The target is a DUF2521 family protein from Bacillaceae.

Target sequence: MGVIFTFKEKRRQKQMIFEKRALRELSLESLRASISRFLKEQPIKNRSIESIMEDYFLESAIESYLLGARYSKFSYYGEQVDAIRNRSLEEEKHLVNHLYHYFYFAGGLEDAANKQEVIYEKCKGFVETWWREGFHKGERRYKLRLIR

Starting minibinder sequence: MSPIQQELFDAMYNLAQVRANPTDEAIDASKAQFRDVLDRSDFDPELVADLKAAVSGLNVDDFSETHQNVFLAFLKVRKASSPRLQLFLALLN

Here is the predicted structure of the unmutated complex.
Amino acid sequence: MGVIFTFKEKRRQKQMIFEKRALRELSLESLRASISRFLKEQPIKNRSIESIMEDYFLESAIESYLLGARYSKFSYYGEQVDAIRNRSLEEEKHLVNHLYHYFYFAGGLEDAANKQEVIYEKCKGFVETWWREGFHKGERRYKLRLIR
Amino acid sequence: MSPIQQELFDAMYNLAQVRANPTDEAIDASKAQFRDVLDRSDFDPELVADLKAAVSGLNVDDFSETHQNVFLAFLKVRKASSPRLQLFLALLN
């Protein structure tokens, strides 16, 4: 059986299984509520763009959630969540920047600099919220695996 | 994100910057950048064709509208290129 799958393909299969298990615990209802709250506070004027942008908030939340879940294993060794989060800092920044720049692409950031900062901080909070949710679910999943 | 997905994002970012002063030169550079990225991509061919058409329509006189058309087509390519989103949606069924 090892001859059929490369090392890279086997690692990909394990990652897919992990992601599938993590995603089964993710609530679409909770996702939609979080996205609706964000867009109510920071609306996008073009309705066609806003409709498609909701899918990107969904994608962003899923990516953030899976990132947190992936890093939850370090909690098994007693490391504090904020220290663990520093390990994923660059990956989180990437997610925050991408989400923020969709607002830039949509044309909603030409206003005052303080509005740009507010939107960026909301994007950061959105990513952090879903990172922590994924981390929490991942922690619980590991703890359950250790219980006999 | 893959390197080619990042290059597409960079092309969209550079196009969004053209809004400050749309010129034929800036638009031509943006068209060339998009074409280079899309020609090397393995994105969905129908969505790539739609994005290429939107990019070809970029012009100074209607820049606000034609830029938004590119952004809409870009978003559809990005959505289709998200395997984790597709996996989640499949699990709901």
């Amino acid at each position: 059986m090892g001859v059929i799958f490369t090392f890279k393909e086997k690692r990909r299969q394990k990652q897919m299984i992990f992601e599938k298990r993590a995603l089964r615990e993710l609530s679409l209802e909770s996702l939609r509520a979080s996205i609706s709250r964000f867009l109510k506070e920071q609306p996008i004027k073009n309705r066609s763009i806003e409709s498609i942008m909701e899918d990107y908030f969904l994608e962003s939340a899923i990516e953030s959630y899976l990132l947190g879940a992936r890093y939850s294993k370090f909690s098994y060794y007693g490391e504090q969540v904020d220290a663990i989060r520093n390990r994923s800092l660059e990956e989180e920044k990437h997610l925050v920047n991408h989400l923020y720049h969709y607002f830039y692409f949509a044309g909603g950031l030409e206003d005052a600099a303080n509005k740009q900062e507010v939107i960026y901080e909301k994007c950061k909070g959105f990513v952090e919220t879903w990172w922590r949710e994924g981390f929490h679910k991942g922690e619980r999943r590991y703890k359950l695996r250790l219980i006999r | 994100m893959s390197p080619i997905q990042q290059e597409l994002f960079d092309a969209m970012y550079n196009l969004a910057q053209v809004r400050a002063n749309p010129t034929d030169e800036a638009i031509d550079a943006s068209k060339a950048q998009f074409r280079d990225v899309l020609d090397r991509s393995d994105f969905d061919p129908e969505l790539v064709a739609d994005l290429k058409a939107a990019v070809s329509g970029l012009n100074v006189d209607d820049f606000s509208e034609t830029h938004q058309n590119v952004f809409l087509a870009f978003l559809k390519v990005r959505k289709a290129s998200s395997p984790r989103l597709q996996l989640f949606l499949a699990l709901l069924n």

All structures and binding outcomes here are computed predictions, not measurements.

## Variant 1

What happens when binder helices 1 and 5 receive the replacements F9V/M12H/Y13R/L87Q?

Result: Computed binding goes down sharply, and the starting design remains the reference. Binder Phe9, Met12 and Tyr13 originally cover an aromatic target patch formed by His98, His101, Tyr104 and Phe105, while binder Leu87 meets target Lys20 and Leu23. The variant cannot be placed reliably, so the idea that smaller or more polar residues cover these surfaces poorly is only an inference.

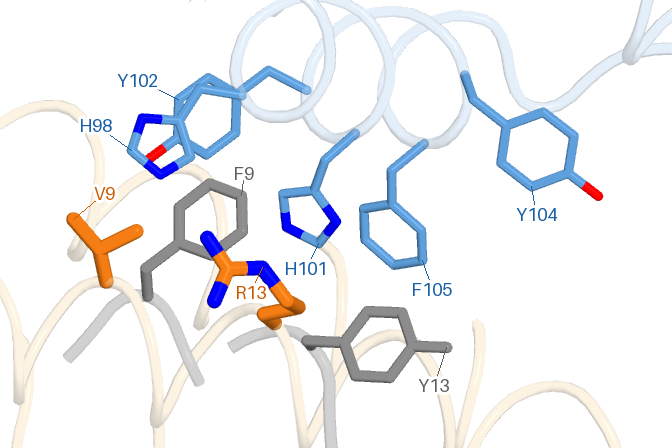
F9V and Y13R near target His98, His101, Tyr104 and Phe105, with old side chains gray, new ones orange and target residues blue. In every panel, a dashed line is a polar contact in that particular model; the text counts only contacts that most of the models share.

## Variant 2

How does F9I/Y13F/A16S/F74M, in binder helices 1 and 4, fare?

Result: Predicted binding is reduced. Binder Ile9 reaches target Tyr102 but leaves His101 and Phe105. Binder Phe13 and Ser16 lose target Tyr104, and binder Met74 loses target Phe105. Thinner coverage of these rings is a likely cause, though no single replacement can be blamed.

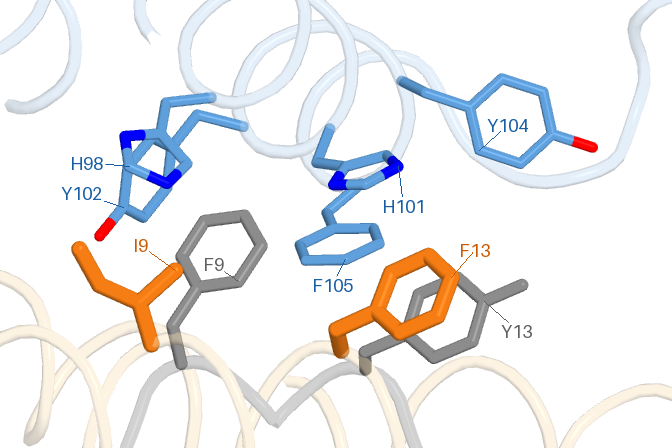
F9I and Y13F beside target His98, His101, Tyr102, Tyr104 and Phe105.

## Variant 3

What does R78Q/K79R do in binder helix 4?

Result: Predicted binding is essentially unchanged. Binder Gln78 gives up arginine's salt bridge to target Glu59 and its contact with Tyr56, but still hydrogen-bonds to Tyr102. Binder Arg79 preserves the charge pairing with target Asp55. The Glu59 bridge appears dispensable in this setting.

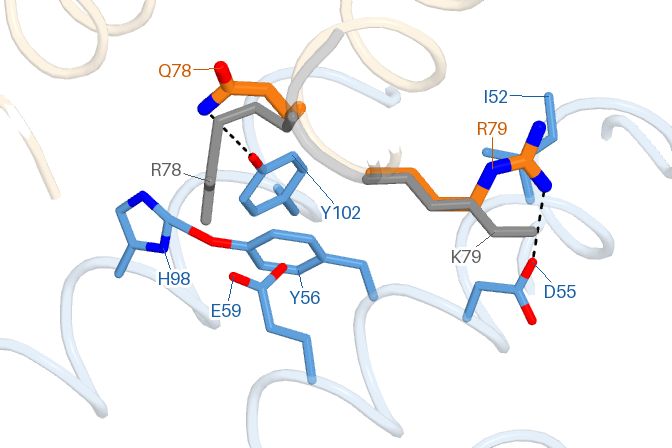
R78Q and K79R with target Asp55, Tyr56, Glu59 and Tyr102.

## Variant 4

How does binder helix 1 respond to the lysines of M12K/R19K?

Result: The pair is expected to reduce affinity. Binder Lys12 only grazes target Phe105, against which methionine rests. Binder Lys19 keeps the salt bridge to target Glu110 but lacks arginine's hydrogen bonds to the backbone of Tyr104 and Phe105. Binder Phe9 and Tyr13 also lose target Phe105. Charge alone may not substitute for arginine's branched, hydrogen-bonding tip.

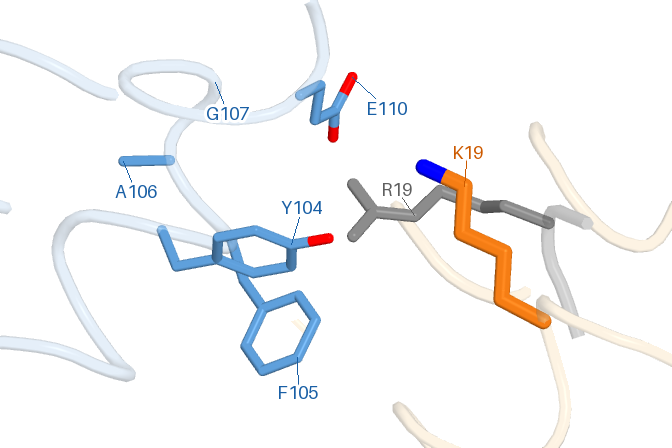
R19K near target Tyr104, Phe105 and Glu110.

## Variant 5

What follows from R84H/L85I in binder helix 5?

Result: Computed binding stays about level. Binder His84 makes hydrogen bonds to target Glu19 and Glu63 in place of arginine's salt bridges, and binder residue 85 shifts from target Leu58 to Glu59. This acidic site seems to accept a hydrogen-bond donor without a full charge.

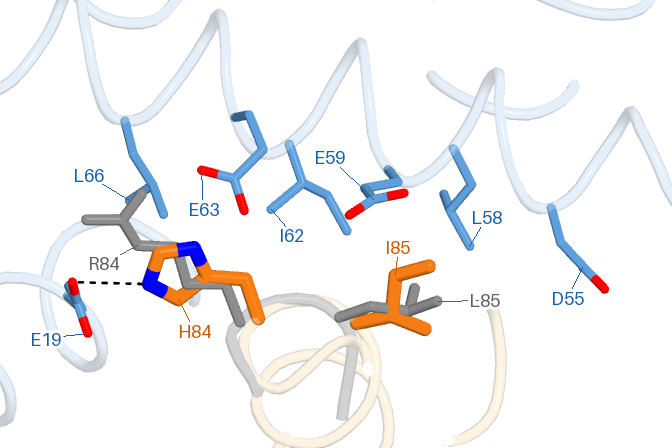
R84H and L85I among target Glu19, Leu58, Glu59 and Glu63.

## Variant 6

What is the effect of F71Q/L75I/K79E/L89H, in binder helices 4 and 5?

Result: Predicted binding is greatly reduced. No dependable bound structure emerges, so only the old contacts offer clues. Binder Phe71 and Leu75 sit against a hydrophobic target surface including Ile49, Ile52, Tyr56 and Phe105, which polar glutamine probably suits poorly. Binder Glu79 would put a negative charge where lysine pairs with target Asp55. Binder Leu89 has no lasting contact to lose.

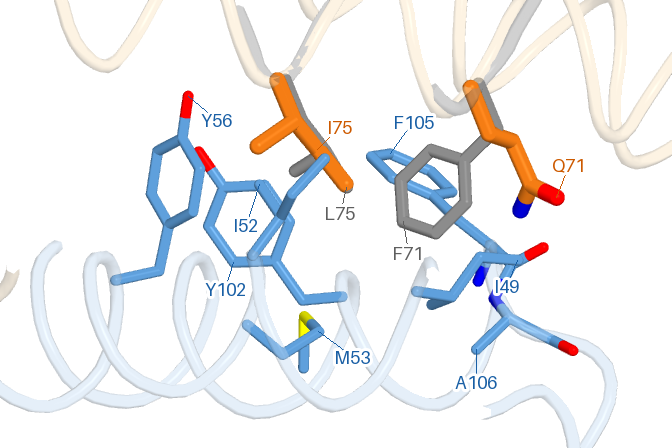
F71Q and L75I overlaid on the reference pose, near target Ile49, Ile52, Tyr56 and Phe105.

## Variant 7

What comes of H67Y/L75F in binder helix 4?

Result: Computed binding goes up, and this variant becomes the reference. Where binder His67 only brushes target Phe105, the longer tyrosine hydrogen-bonds to its backbone. Binder Phe75 keeps target Ile52 and Tyr56 and adds Asp55, but loses Tyr102 and a hydrogen bond to Tyr56. The new backbone bond plausibly helps, though neither replacement is tested alone.

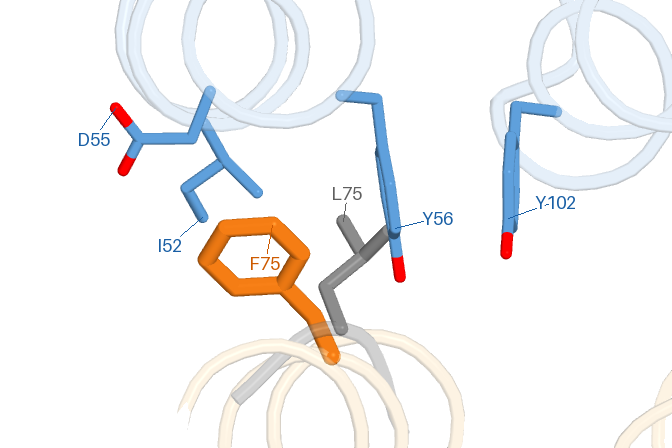
L75F beside target Ile52, Asp55, Tyr56 and Tyr102.

## Variant 8

How do binder helices 4 and 5 take F74L/K79R/L91I/L92A?

Result: Little change in affinity is expected. Binder Leu74 loses phenylalanine's contacts with target Tyr102 and Phe105, and binder Ile91 loses target Leu23. Binder Arg79 still pairs with target Asp55, and binder Ala92 still reaches target Leu28. A new hydrogen bond from binder Gln68 to target Asn46 may offset the losses.

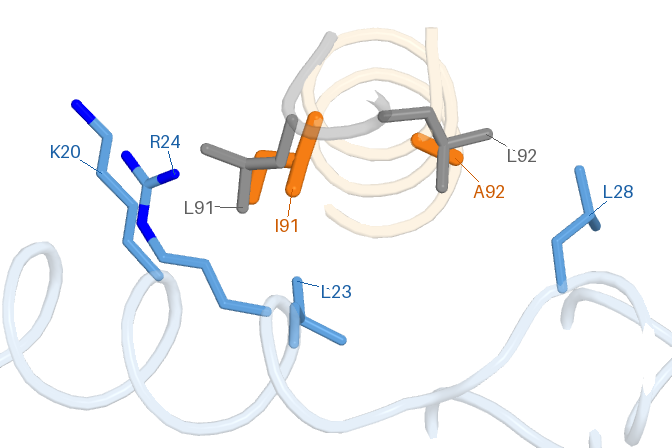
L91I and L92A with target Lys20, Leu23, Arg24 and Leu28.

## Variant 9

Where does F9V/F71W/F74Y/L91E, spread over binder helices 1, 4 and 5, lead?

Result: Computed binding goes down steeply. Binder Val9 scarcely reaches the aromatic patch that phenylalanine covers, and binder Tyr74 loses target Tyr102. Binder Trp71 adds target Ile49, while binder Glu91 trades contact with target Leu23 for a salt bridge to Arg24. Binder Ala16 and Arg19 both let go of target Phe105, suggesting that helix 1 sits less snugly.

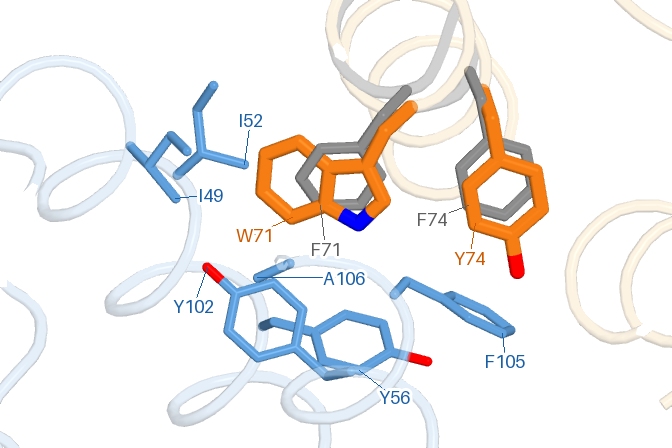
F71W and F74Y near target Ile49, Tyr102, Phe105 and Ala106.

## Variant 10

What if F88L/L91W moves aromatic bulk along binder helix 5?

Result: Predicted binding is about the same. The smaller binder Leu88 retains target Leu23 and Ile62 but no longer reaches Leu26, Leu28 or Leu31. Binder Trp91 leaves target Arg24 and spreads onto Met16 and Glu19, so its broad ring may compensate.

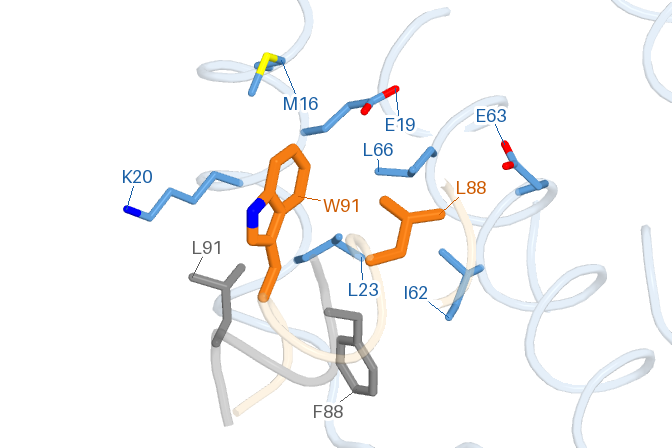
F88L and L91W against target Met16, Glu19, Lys20, Leu23 and Ile62.

## Variant 11

How does R19H/F88W, in binder helices 1 and 5, compare with the reference?

Result: This combination is expected to reduce affinity. Binder His19 touches target Gly108 but makes neither arginine's backbone hydrogen bonds nor its salt bridge. Binder Trp88 leaves target Leu26, Leu28 and Leu31 for Glu59 and Leu66, perhaps because it is too bulky for the leucine cluster. Either change could account for the drop.

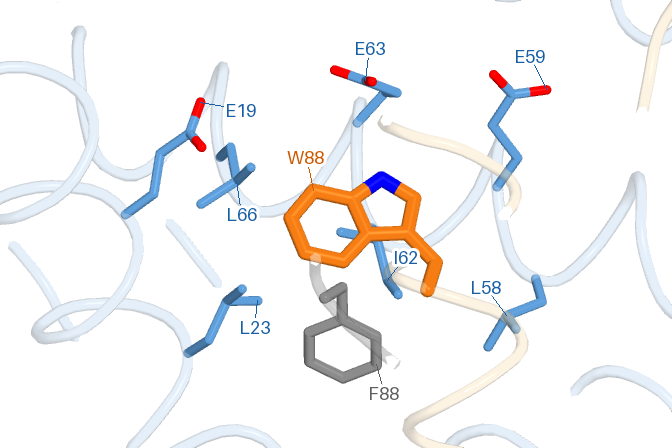
F88W near target Leu23, Glu59, Ile62 and Leu66, with the reference binder overlaid on the variant's pose.

## Variant 12

What does F71L/F75R bring to binder helix 4?

Result: Computed binding goes down. Binder Leu71 meets target Ile52 instead of Phe105 and Ala106. Binder Arg75 gains a salt bridge to target Asp55 but loses Tyr56. The added charge pair apparently cannot repay the lost contact with the target's aromatic rings.

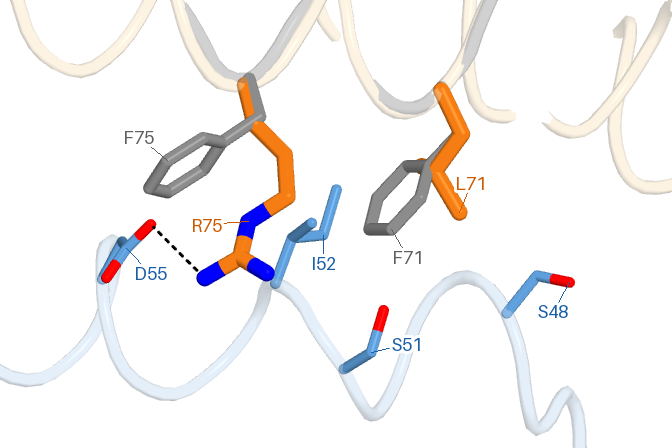
F71L and F75R near target Ser48, Ile52 and Asp55, with the reference binder overlaid on the variant's pose.

## Variant 13

What happens with R78Y/S82A, in binder helix 4 and the following loop?

Result: Predicted binding is reduced. Binder Tyr78 keeps the hydrogen bond to target Tyr102 and leans on Tyr56. However, target Glu59 loses both its salt bridge with binder Arg78 and its hydrogen bond with binder Ser82. Variants 3 and 10 each tolerate losing one of these, so the cost may come from leaving the carboxylate with neither.

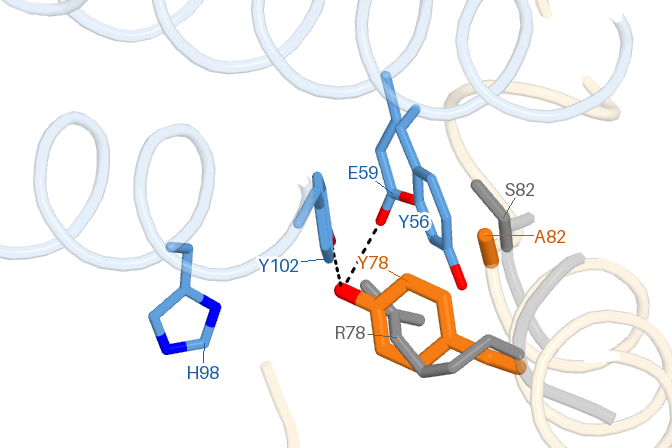
R78Y and S82A beside target Tyr56, Glu59 and Tyr102.

## Variant 14

How does M1R/F71I/F75V/F88M, at the binder's N-terminus and in helices 4 and 5, turn out?

Result: These replacements are expected to reduce affinity. Binder Arg1 loses target His98, binder Ile71 exchanges target Phe105 and Ala106 for Ile49, and binder Met88 leaves the target's leucine cluster. Binder Val75 still meets target Ile52 and Tyr56. Lost hydrophobic coverage at binder positions 71 and 88 is a reasonable explanation.

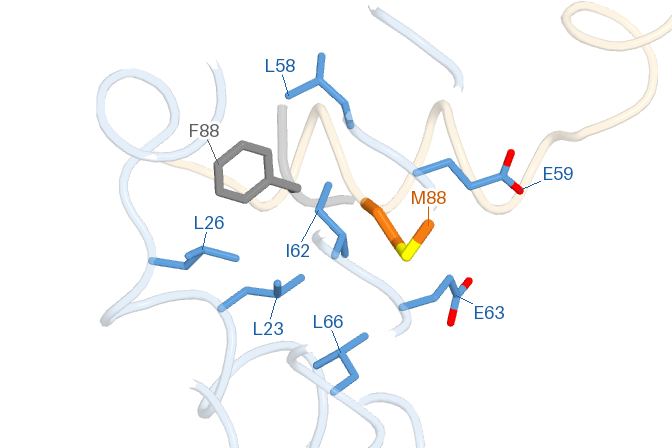
F88M among target Leu23, Leu26, Ile62 and Glu63.

## Variant 15

What is the outcome of R19N/Y67V, in binder helices 1 and 4?

Result: Computed binding goes down. Neither shorter side chain keeps a consistent hold on the target, so the hydrogen bonds to the backbone of target Tyr104 and Phe105 disappear. Binder Tyr13 loses those residues too, suggesting that the bonds help seat the neighboring rings.

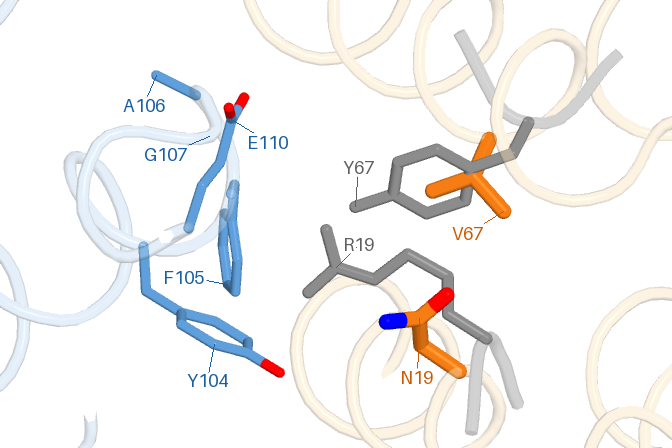
R19N and Y67V near target Tyr104, Phe105 and Glu110.

## Variant 16

What about Q6L/Y67L/F71W/L91Y, across binder helices 1, 4 and 5?

Result: Predicted binding is strongly reduced. Binder Leu67 cannot make tyrosine's hydrogen bond, binder Tyr91 retains only target Arg24, and binder residue 6 stays marginal. As in variant 9, binder Trp71 gains target Ile49 while helix 1 loses contacts with the aromatic patch. Tryptophan may crowd this region, though its effect is never isolated.

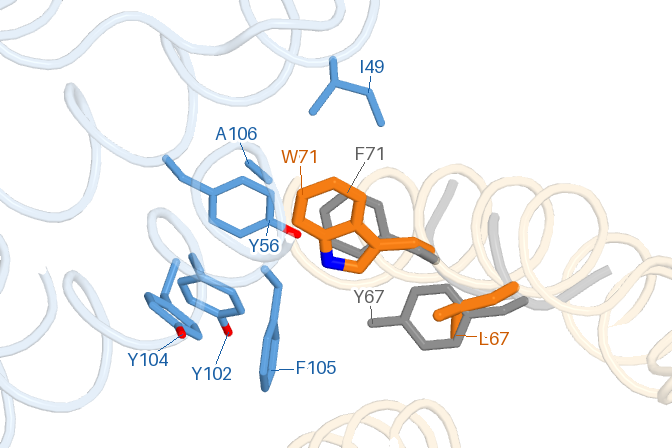
F71W and Y67L with target Ile49, Tyr104, Phe105 and Ala106.

## Variant 17

How does Y13F/F75L/S82N/L92K, in binder helices 1, 4 and 5 and a loop, fare?

Result: Predicted binding is improved, making this variant the reference. Binder Lys92 keeps leucine's contact with target Leu28 and adds hydrogen bonds to the backbone of Leu23, Arg24 and Leu26. Its amine probably suits the carbonyls exposed where that target helix ends.

Binder Leu75, the starting residue, regains target Tyr102 and the hydrogen bond between its own backbone and target Tyr56. Binder Asn82 both hydrogen-bonds to and lies against target Glu59, and binder Phe13 preserves tyrosine's contacts. The credit cannot be divided among these replacements.

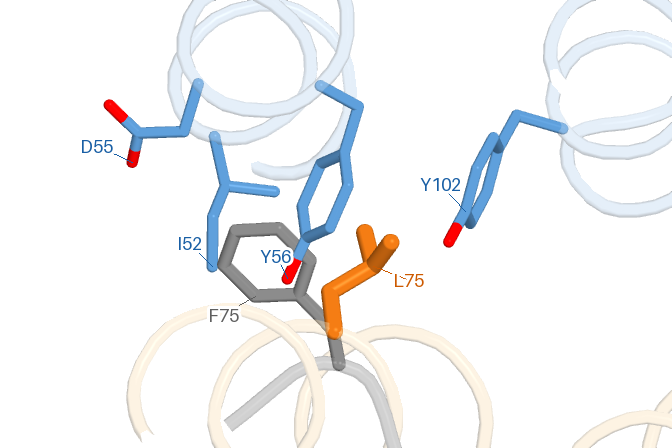
F75L beside target Ile52, Asp55, Tyr56 and Tyr102.

## Variant 18

What do the more polar rings of F9H/F74Y do in binder helices 1 and 4?

Result: Computed binding holds roughly steady, and the reference stays. Both residues lose target Tyr102 but keep Phe105. Binder His9 also remains against target His98 and His101, hydrogen-bonding to the latter. Set beside the valine and isoleucine variants, this suggests that position 9 benefits from a flat ring.

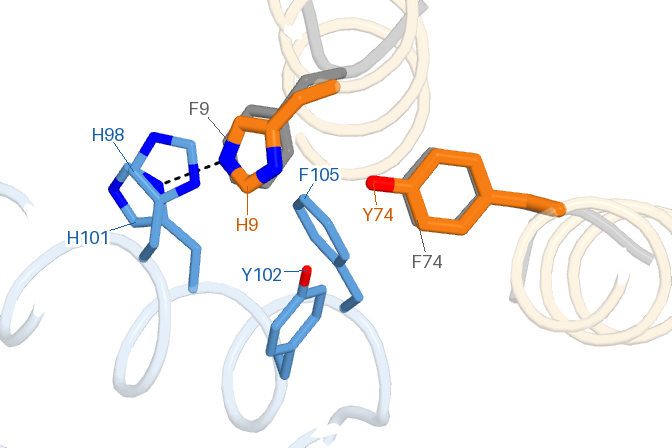
F9H and F74Y near target His98, His101, Tyr102 and Phe105.

## What the predictions favor

The best design overall is variant 17, which carries Y13F/H67Y/S82N/L92K relative to the start and has improved predicted binding.

Final sequence: MSPIQQELFDAMFNLAQVRANPTDEAIDASKAQFRDVLDRSDFDPELVADLKAAVSGLNVDDFSETYQNVFLAFLKVRKASNPRLQLFLALKN

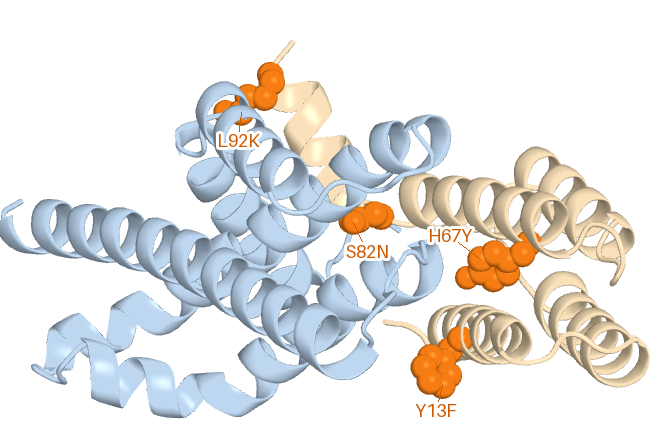
The final complex, with the target pale blue, the binder pale orange and side chains that differ from the start as orange spheres.

Since every variant combines replacements, preferences at single positions are inferences. The predictions favor broad hydrophobic coverage of the aromatic patch around target Phe105, with rings at binder positions 9 and 13 and phenylalanine at 71. Binder Arg19 and Tyr67 secure the edge of this patch through the target's backbone.

In the middle, they favor leucine or phenylalanine at binder position 75, a positive residue at 79 facing target Asp55, and a polar partner for target Glu59 at binder position 78 or 82. In binder helix 5, they favor a hydrogen-bond donor at 84, phenylalanine at 88 against the target's leucines (or leucine with tryptophan at 91), and lysine at 92. Binder position 74 tolerates some variation.

The predictions argue against small branched residues at binder position 9, any tested departure from binder Arg19 or Phe71, aliphatic residues at 67, an acid at 79, and tryptophan or methionine at 88. They also discourage giving up hydrophobic contact to gain a salt bridge.